Researcher: A cysteine flanked by aspartates sits in the site on our target, an antitoxin Xre/MbcA/ParS-like toxin-binding domain-containing protein from Rhodanobacteraceae. The design is a 68-residue minibinder.

The target sequence is: MRQAVRSSKASDSLRNVSEELRGLDRVRDAAVQRAFSVLEEQHAAIAHLVIQSIGDRQRAARWMCMHQRAFGGRSAYDLLAEGDVDTVCDRLTANMPVPTIASQRDAAY

The starting binder is: PSLEDYRKLVEAFINYVKTFLKPAGKTALEYIKRGDKEKLESHLKEVVHVLKAFGKWFIKQYEELAAQ

The predicted pose of the binder on its target:
């Protein structure tokens, strides 16, 4: 008499964990993008600076949410909420390479 | 310092004007056109923060070149 392989129960448990974590990742990713849309609407100059410094909108949105040692373990959003815009702008400007800035002059059209 | 070093600094300034200041000015004019004073004031305040950050960076680059 054959019995079903019991490994499917452990597989189902790990599948559920994996699906739950992926679901949380999708919720977090959506929240990250919604937060950046709010930034673009309410703080357009900063949002533009982040995109330009980081390279693209998706990475800029994630960068804003990162806990950074340079911010004492806080995110850029935490600093902005406290009114500390200058520290965020200083960080973004210091990371901009001079040759990269010069190479974008043709894109000014 | 070499002419190439100064050229890179000048090009960084030109790029900053093109990629940030011009778009920021266009955004300010849009807020003026639609009469949104609160958005305009908030926007200009943020532009000032960015100007300060770039100005500090630019001065530092120049001082490092001049100290060579």
């Amino acid at each position: 008499m054959r019995q079903a392989v019991r490994s499917s129960k452990a597989s189902d448990s790990l599948r559920n964990v994996s699906e739950e974590l992926r679901g949380l990742d999708r919720v977090r990713d959506a929240a990250v993008q919604r937060a950046f849309s709010v930034l673009e609407e309410q703080h357009a100059a900063i949002a533009h600076l982040v995109i330009q410094s980081i390279g693209d909108r998706q990475r800029a949105a994630r960068w804003m949410c990162m806990h950074q040692r340079a911010f004492g373990g806080r995110s850029a959003y935490d600093l902005l909420a406290e009114g500390d815009v200058d520290t965020v702008c200083d960080r973004l400007t210091a990371n901009m390479p001079v040759p990269t800035i010069a190479s974008q002059r043709d894109a000014a059209y | 310092p070499s002419l190439e070093d100064y050229r890179k600094l000048v090009e960084a300034f030109i790029n900053y004007v093109k990629t940030f200041l011009k778009p920021a000015g266009k955004t300010a004019l849009e807020y003026i056109k639609r009469g949104d004073k609160e958005k305009l004031e908030s926007h200009l305040k943020e532009v000032v923060h960015v100007l300060k950050a770039f100005g500090k960076w630019f001065i530092k680059q120049y001082e490092e070149l001049a100290a060579q």

Modeller: All structures and changes in binding here come from computation, not measurement. Each mutant is compared with the parent, meaning the best design so far.

Researcher: What does the binder swap Lys18Glu do?

Modeller: Lys18 is in the first helix, and its partners are unknown because the starting binder cannot be placed reliably on the target. Predicted affinity is about unchanged. The placement stays uncertain, and Lys18 remains.

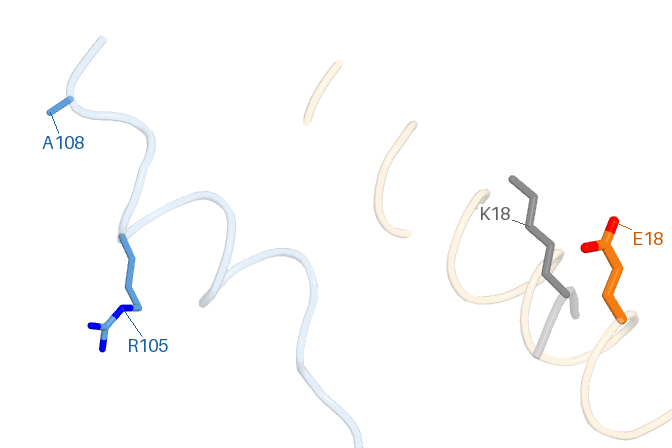
Lys18Glu is shown with the old side chain in gray, the new one in orange, and target Arg105 and Ala108 in blue. Throughout, dashed lines are the polar contacts of just the one model drawn; the discussion ignores those that don't recur across predictions.

Researcher: And Val47Lys, in the second helix?

Modeller: Val47 has no dependable contacts either. The mutant is expected to be a weaker binder and is dropped. With its docking unresolved, contacts cannot explain why.

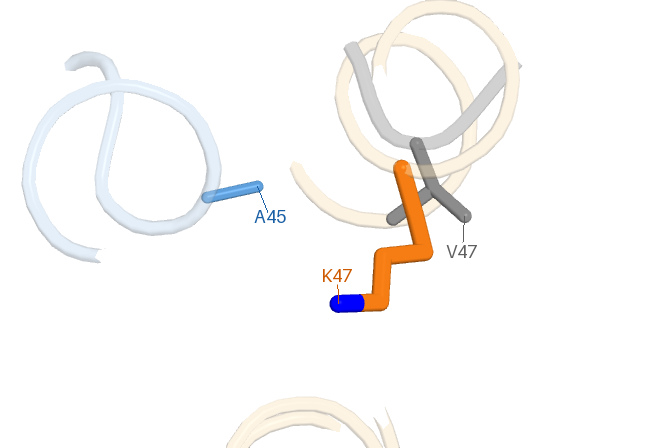
Val47Lys is shown with target Ala45.

Researcher: What about His49Arg?

Modeller: The partners of this second-helix histidine are also uncertain. Predicted affinity decreases, so His49 stays. The mutant offers no trustworthy pose to interpret.

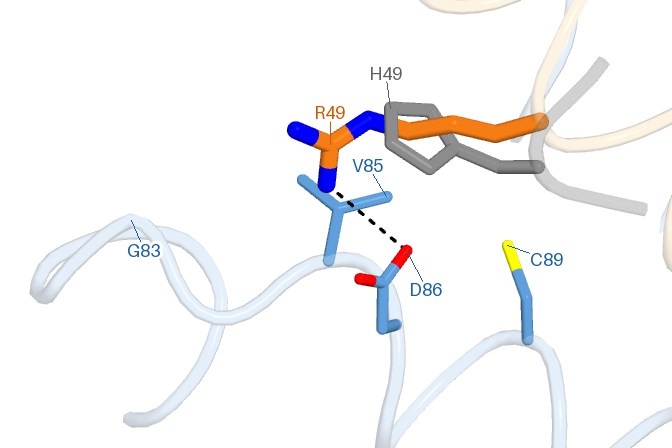
His49Arg appears with target Gly83, Val85, Asp86 and Cys89.

Researcher: Ala53Arg, one turn along?

Modeller: Ala53 cannot be assigned a partner yet. Expected binding is much the same, the pose is still doubtful, and the parent keeps alanine.

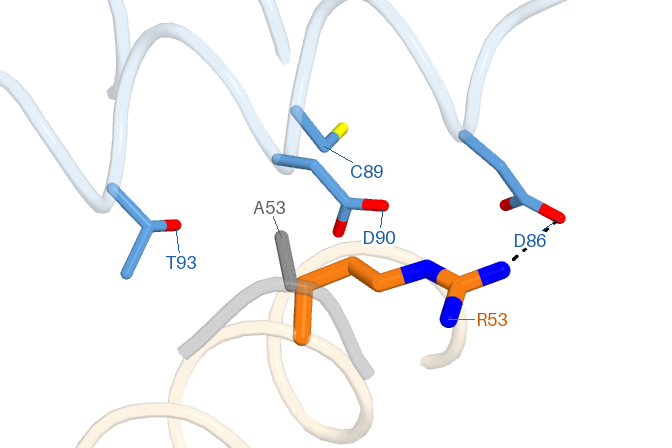
Ala53Arg appears with target Asp86, Cys89, Asp90 and Thr93.

Researcher: How does Glu46Asp fare?

Modeller: Glu46, in the same helix, likewise lacks reliable contacts. Predicted affinity increases greatly, and this mutant becomes the parent. It has a defined pose, with Asp46 hydrogen-bonding to target His43 and resting against that residue and target Ile46. The charge is unchanged, so the likely benefit is geometric: a side chain one carbon shorter may position its carboxylate better.

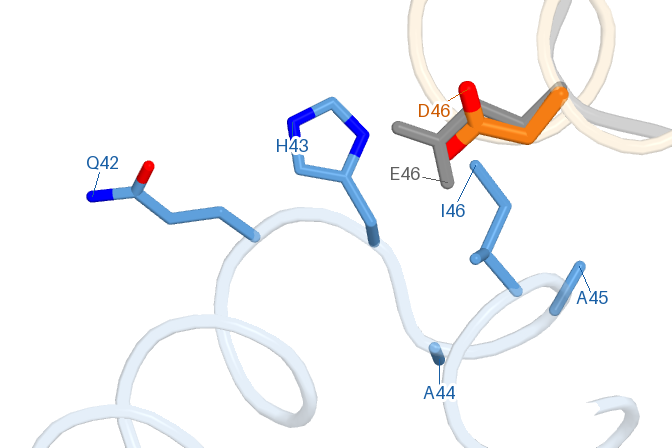
Glu46Asp is shown with the target stretch from Gln42 to Ile46.

Researcher: What does His49Tyr do in this parent?

Modeller: His49 lies against target Val85 and hydrogen-bonds to target Asp86. The mutant is expected to bind more weakly and is set aside. Tyrosine touches both residues but loses the hydrogen bond, while binder Ala53 gains contact with target Thr93. Since arginine also lowers predicted affinity, histidine's compact, polar ring may fit best.

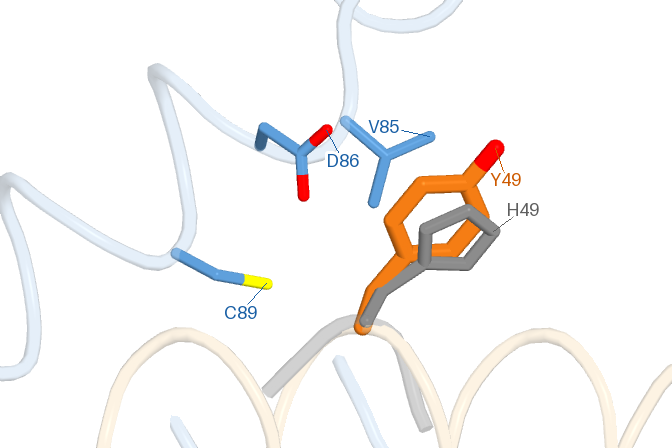
His49Tyr is drawn with target Val85, Asp86 and Cys89.

Researcher: And Glu11Phe, in the first helix?

Modeller: Glu11 hydrogen-bonds to target Gln104. Predicted affinity holds level, and Glu11 stays. Phenylalanine only grazes target Pro99, suggesting that the lost bond contributes little.

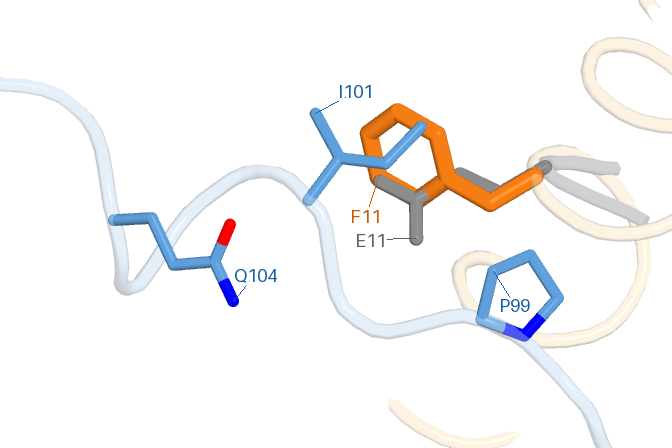
Glu11Phe is drawn with target Pro99, Ile101 and Gln104.

Researcher: What about Phe54Val?

Modeller: Phe54, in the second helix, just brushes target Thr93. There is no clear change in predicted affinity, so the swap is not kept. Valine lightly touches target Leu49 and Thr93, and binder Trp57 gains packing against target Met96, which may offset the missing ring.

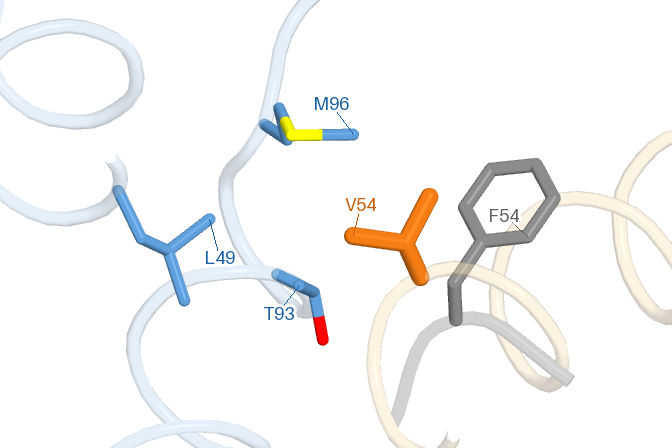
Phe54Val appears with target Leu49, Thr93 and Met96.

Researcher: Lys56Ala, further along that helix?

Modeller: Lys56 forms a salt bridge with target Asp90. This mutant is expected to be a much weaker binder and is discarded. Alanine makes no lasting target contact, so losing the charge pair is the likely cause.

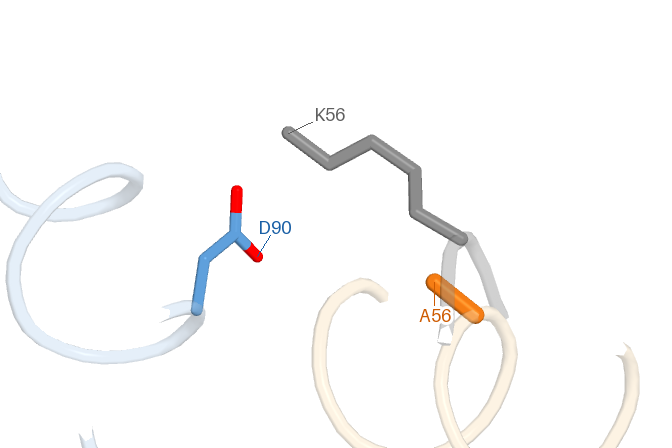
Lys56Ala is shown with target Asp90.

Researcher: What happens with Thr19Ile?

Modeller: Thr19, in the first helix, has a backbone hydrogen bond to target His48 and another hydrogen bond to target Gln52. Predicted affinity increases, and the swap joins Glu46Asp in the parent. Isoleucine retains the backbone bond and packs against Gln52. That packing may be worth more than a polar bond for which water competes.

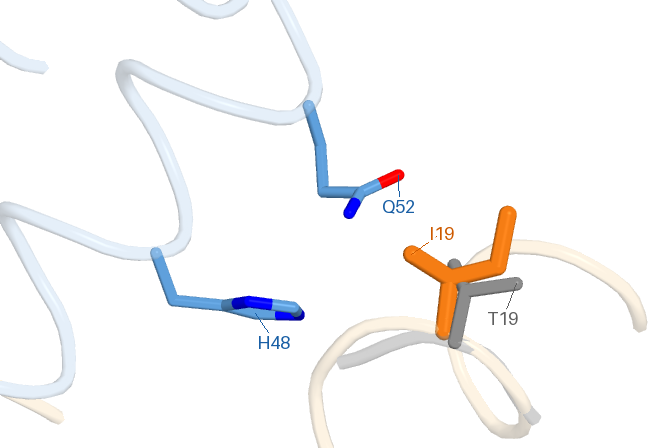
Thr19Ile appears with target His48 and Gln52, the old binder overlaid on the new pose.

Researcher: And Leu65Val?

Modeller: Leu65, near the end of the second helix, has no persistent target contact. Expected binding stays about the same. Valine finds no partner either, which probably explains it, and leucine remains.

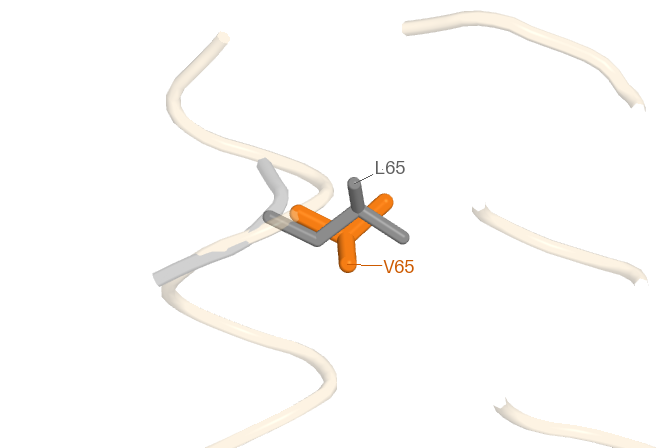
Leu65Val is shown with the old binder overlaid on the new pose and no target residue near enough to draw.

Researcher: Asp5Pro, at the other end?

Modeller: Asp5 also makes no steady contact. Predicted affinity hardly moves, and the parent stands. Proline does not engage the target, and may be tolerated because it disturbs a helix least near its start.

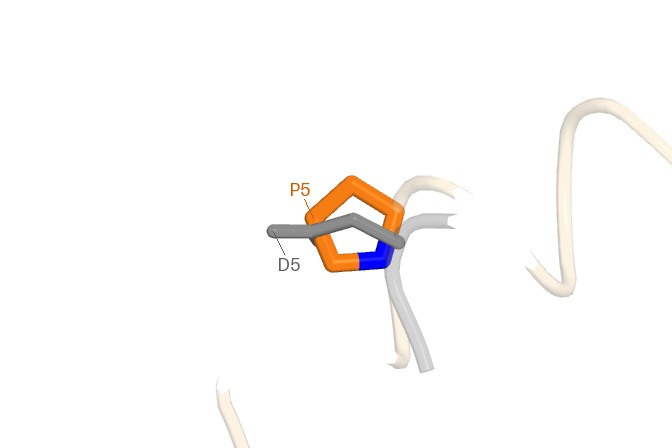
Asp5Pro is shown with the old binder laid onto the new pose and no target residue within drawing range.

Researcher: What does Lys8Glu do?

Modeller: Lys8, in the first helix, grazes target Thr100. The mutant is expected to bind about as well as the parent and is not adopted. The pose shifts and glutamate has no stable partner, so the original contact seems dispensable.

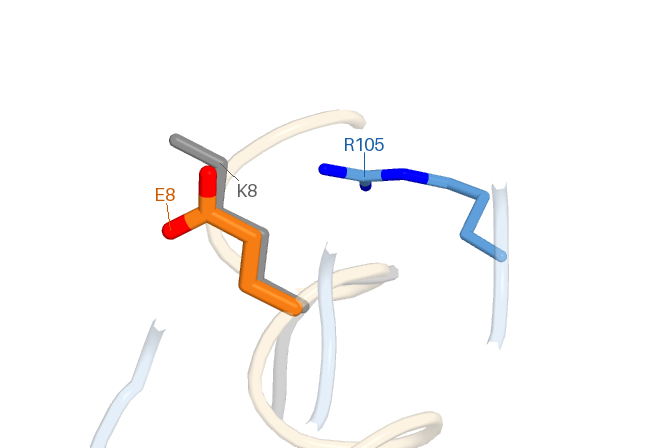
Lys8Glu appears with target Arg105, the old binder superimposed on the new pose.

Researcher: How about Ile19His?

Modeller: Ile19 has its backbone bond to target His48 and its packing against target Gln52. Predicted affinity decreases, so isoleucine stays. Histidine preserves the bond but not the packing. Binder Phe20 also loses contact with target His48, although binder Ala53 gains one with target Thr93. With threonine and histidine both behind isoleucine, this position appears to prefer nonpolar packing.

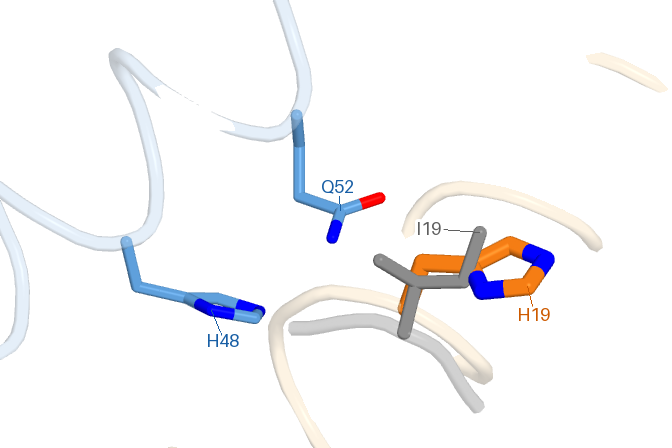
Ile19His is drawn with target His48 and Gln52.

Researcher: And Ala53Ile?

Modeller: Ala53 sits against target Cys89 and Asp90. Predicted affinity decreases sharply, and the swap is rejected. Isoleucine contacts target Cys89 and Thr93, the pose shifts, and binder Lys52 loses its salt bridge to target Asp86. Branched bulk probably disrupts a close fit. Arginine may escape that penalty through its flexibility, or because its parent has no settled fit to disrupt.

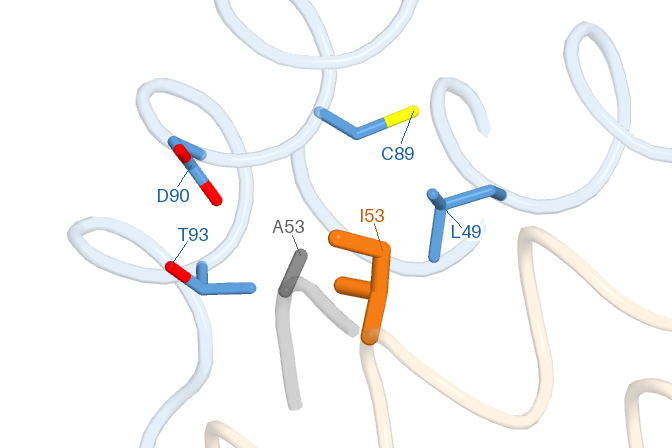
Ala53Ile is drawn with target Leu49, Cys89, Asp90 and Thr93.

Researcher: What about Pro23Ala?

Modeller: Pro23, within the first helix, only skims target His48. The mutant is expected to be a much stronger binder and becomes the parent. Alanine packs against His48. Binder Tyr16 gains a backbone hydrogen bond to target Gln52, packing against target Met96, and a hydrogen bond to the backbone of target Pro97. Meanwhile, binder Ile19 loses its backbone bond to His48, and binder Asp46 stops packing against target His43. Proline lacks the backbone hydrogen that helices rely on, so removing it plausibly lets this helix seat better.

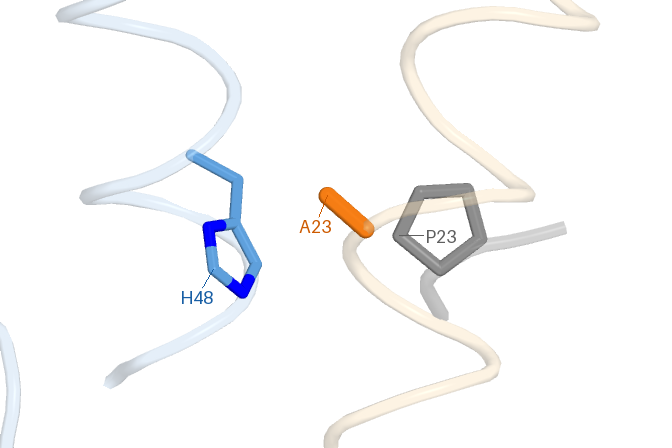
Pro23Ala is shown with target His48.

Researcher: And Ala23Leu?

Modeller: Ala23 rests against target His48. Predicted affinity is essentially unchanged, so alanine stays. Leucine makes the same contact, suggesting that removing proline matters more than side-chain size.

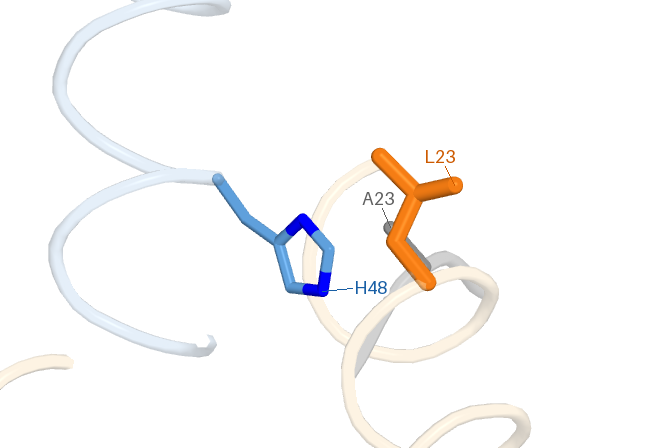
Ala23Leu is shown with target His48.

Researcher: Which design is best overall?

Modeller: Glu46Asp+Thr19Ile+Pro23Ala, which has a confidently modelled interface and is expected to be a far stronger binder than the start.

Its sequence is: PSLEDYRKLVEAFINYVKIFLKAAGKTALEYIKRGDKEKLESHLKDVVHVLKAFGKWFIKQYEELAAQ

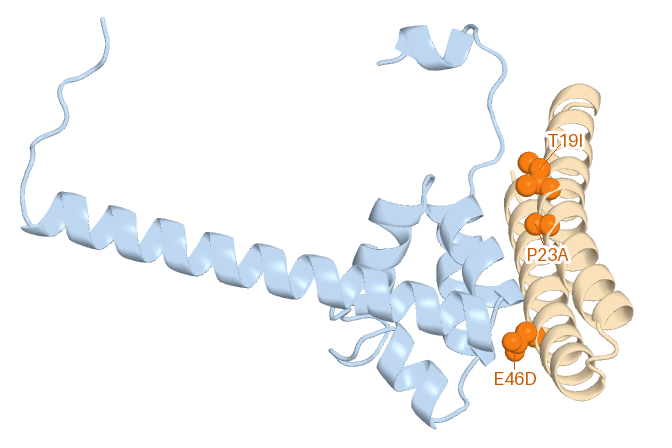
The whole final complex shows the target in pale blue, the binder in pale orange, and side chains differing from the start as orange spheres.

Researcher: What does this target want from a binder?

Modeller: On the binder's second helix, the predictions favor a short acid at 46 for target His43, histidine at 49 for target Val85 and Asp86, and a small residue at 53 against target Cys89. They favor lysine at 56 for target Asp90, and probably at 52 for Asp86, though no swap isolates that pair.

On the first helix, they favor a nonpolar side chain at 19 against target Gln52, and a helix-friendly residue such as alanine or leucine at 23 against target His48. Binder Tyr16 and Trp57 engage the target loop from Met96 to Val98, but the case for those aromatics rests on modelled contacts alone.

The swaps at binder positions 5, 8, 11, 18, 54 and 65 make little predicted difference. The predictions argue against threonine or histidine at 19, proline at 23, glutamate at 46, lysine at 47, arginine or tyrosine at 49, branched bulk at 53, and losing the positive charge at 56.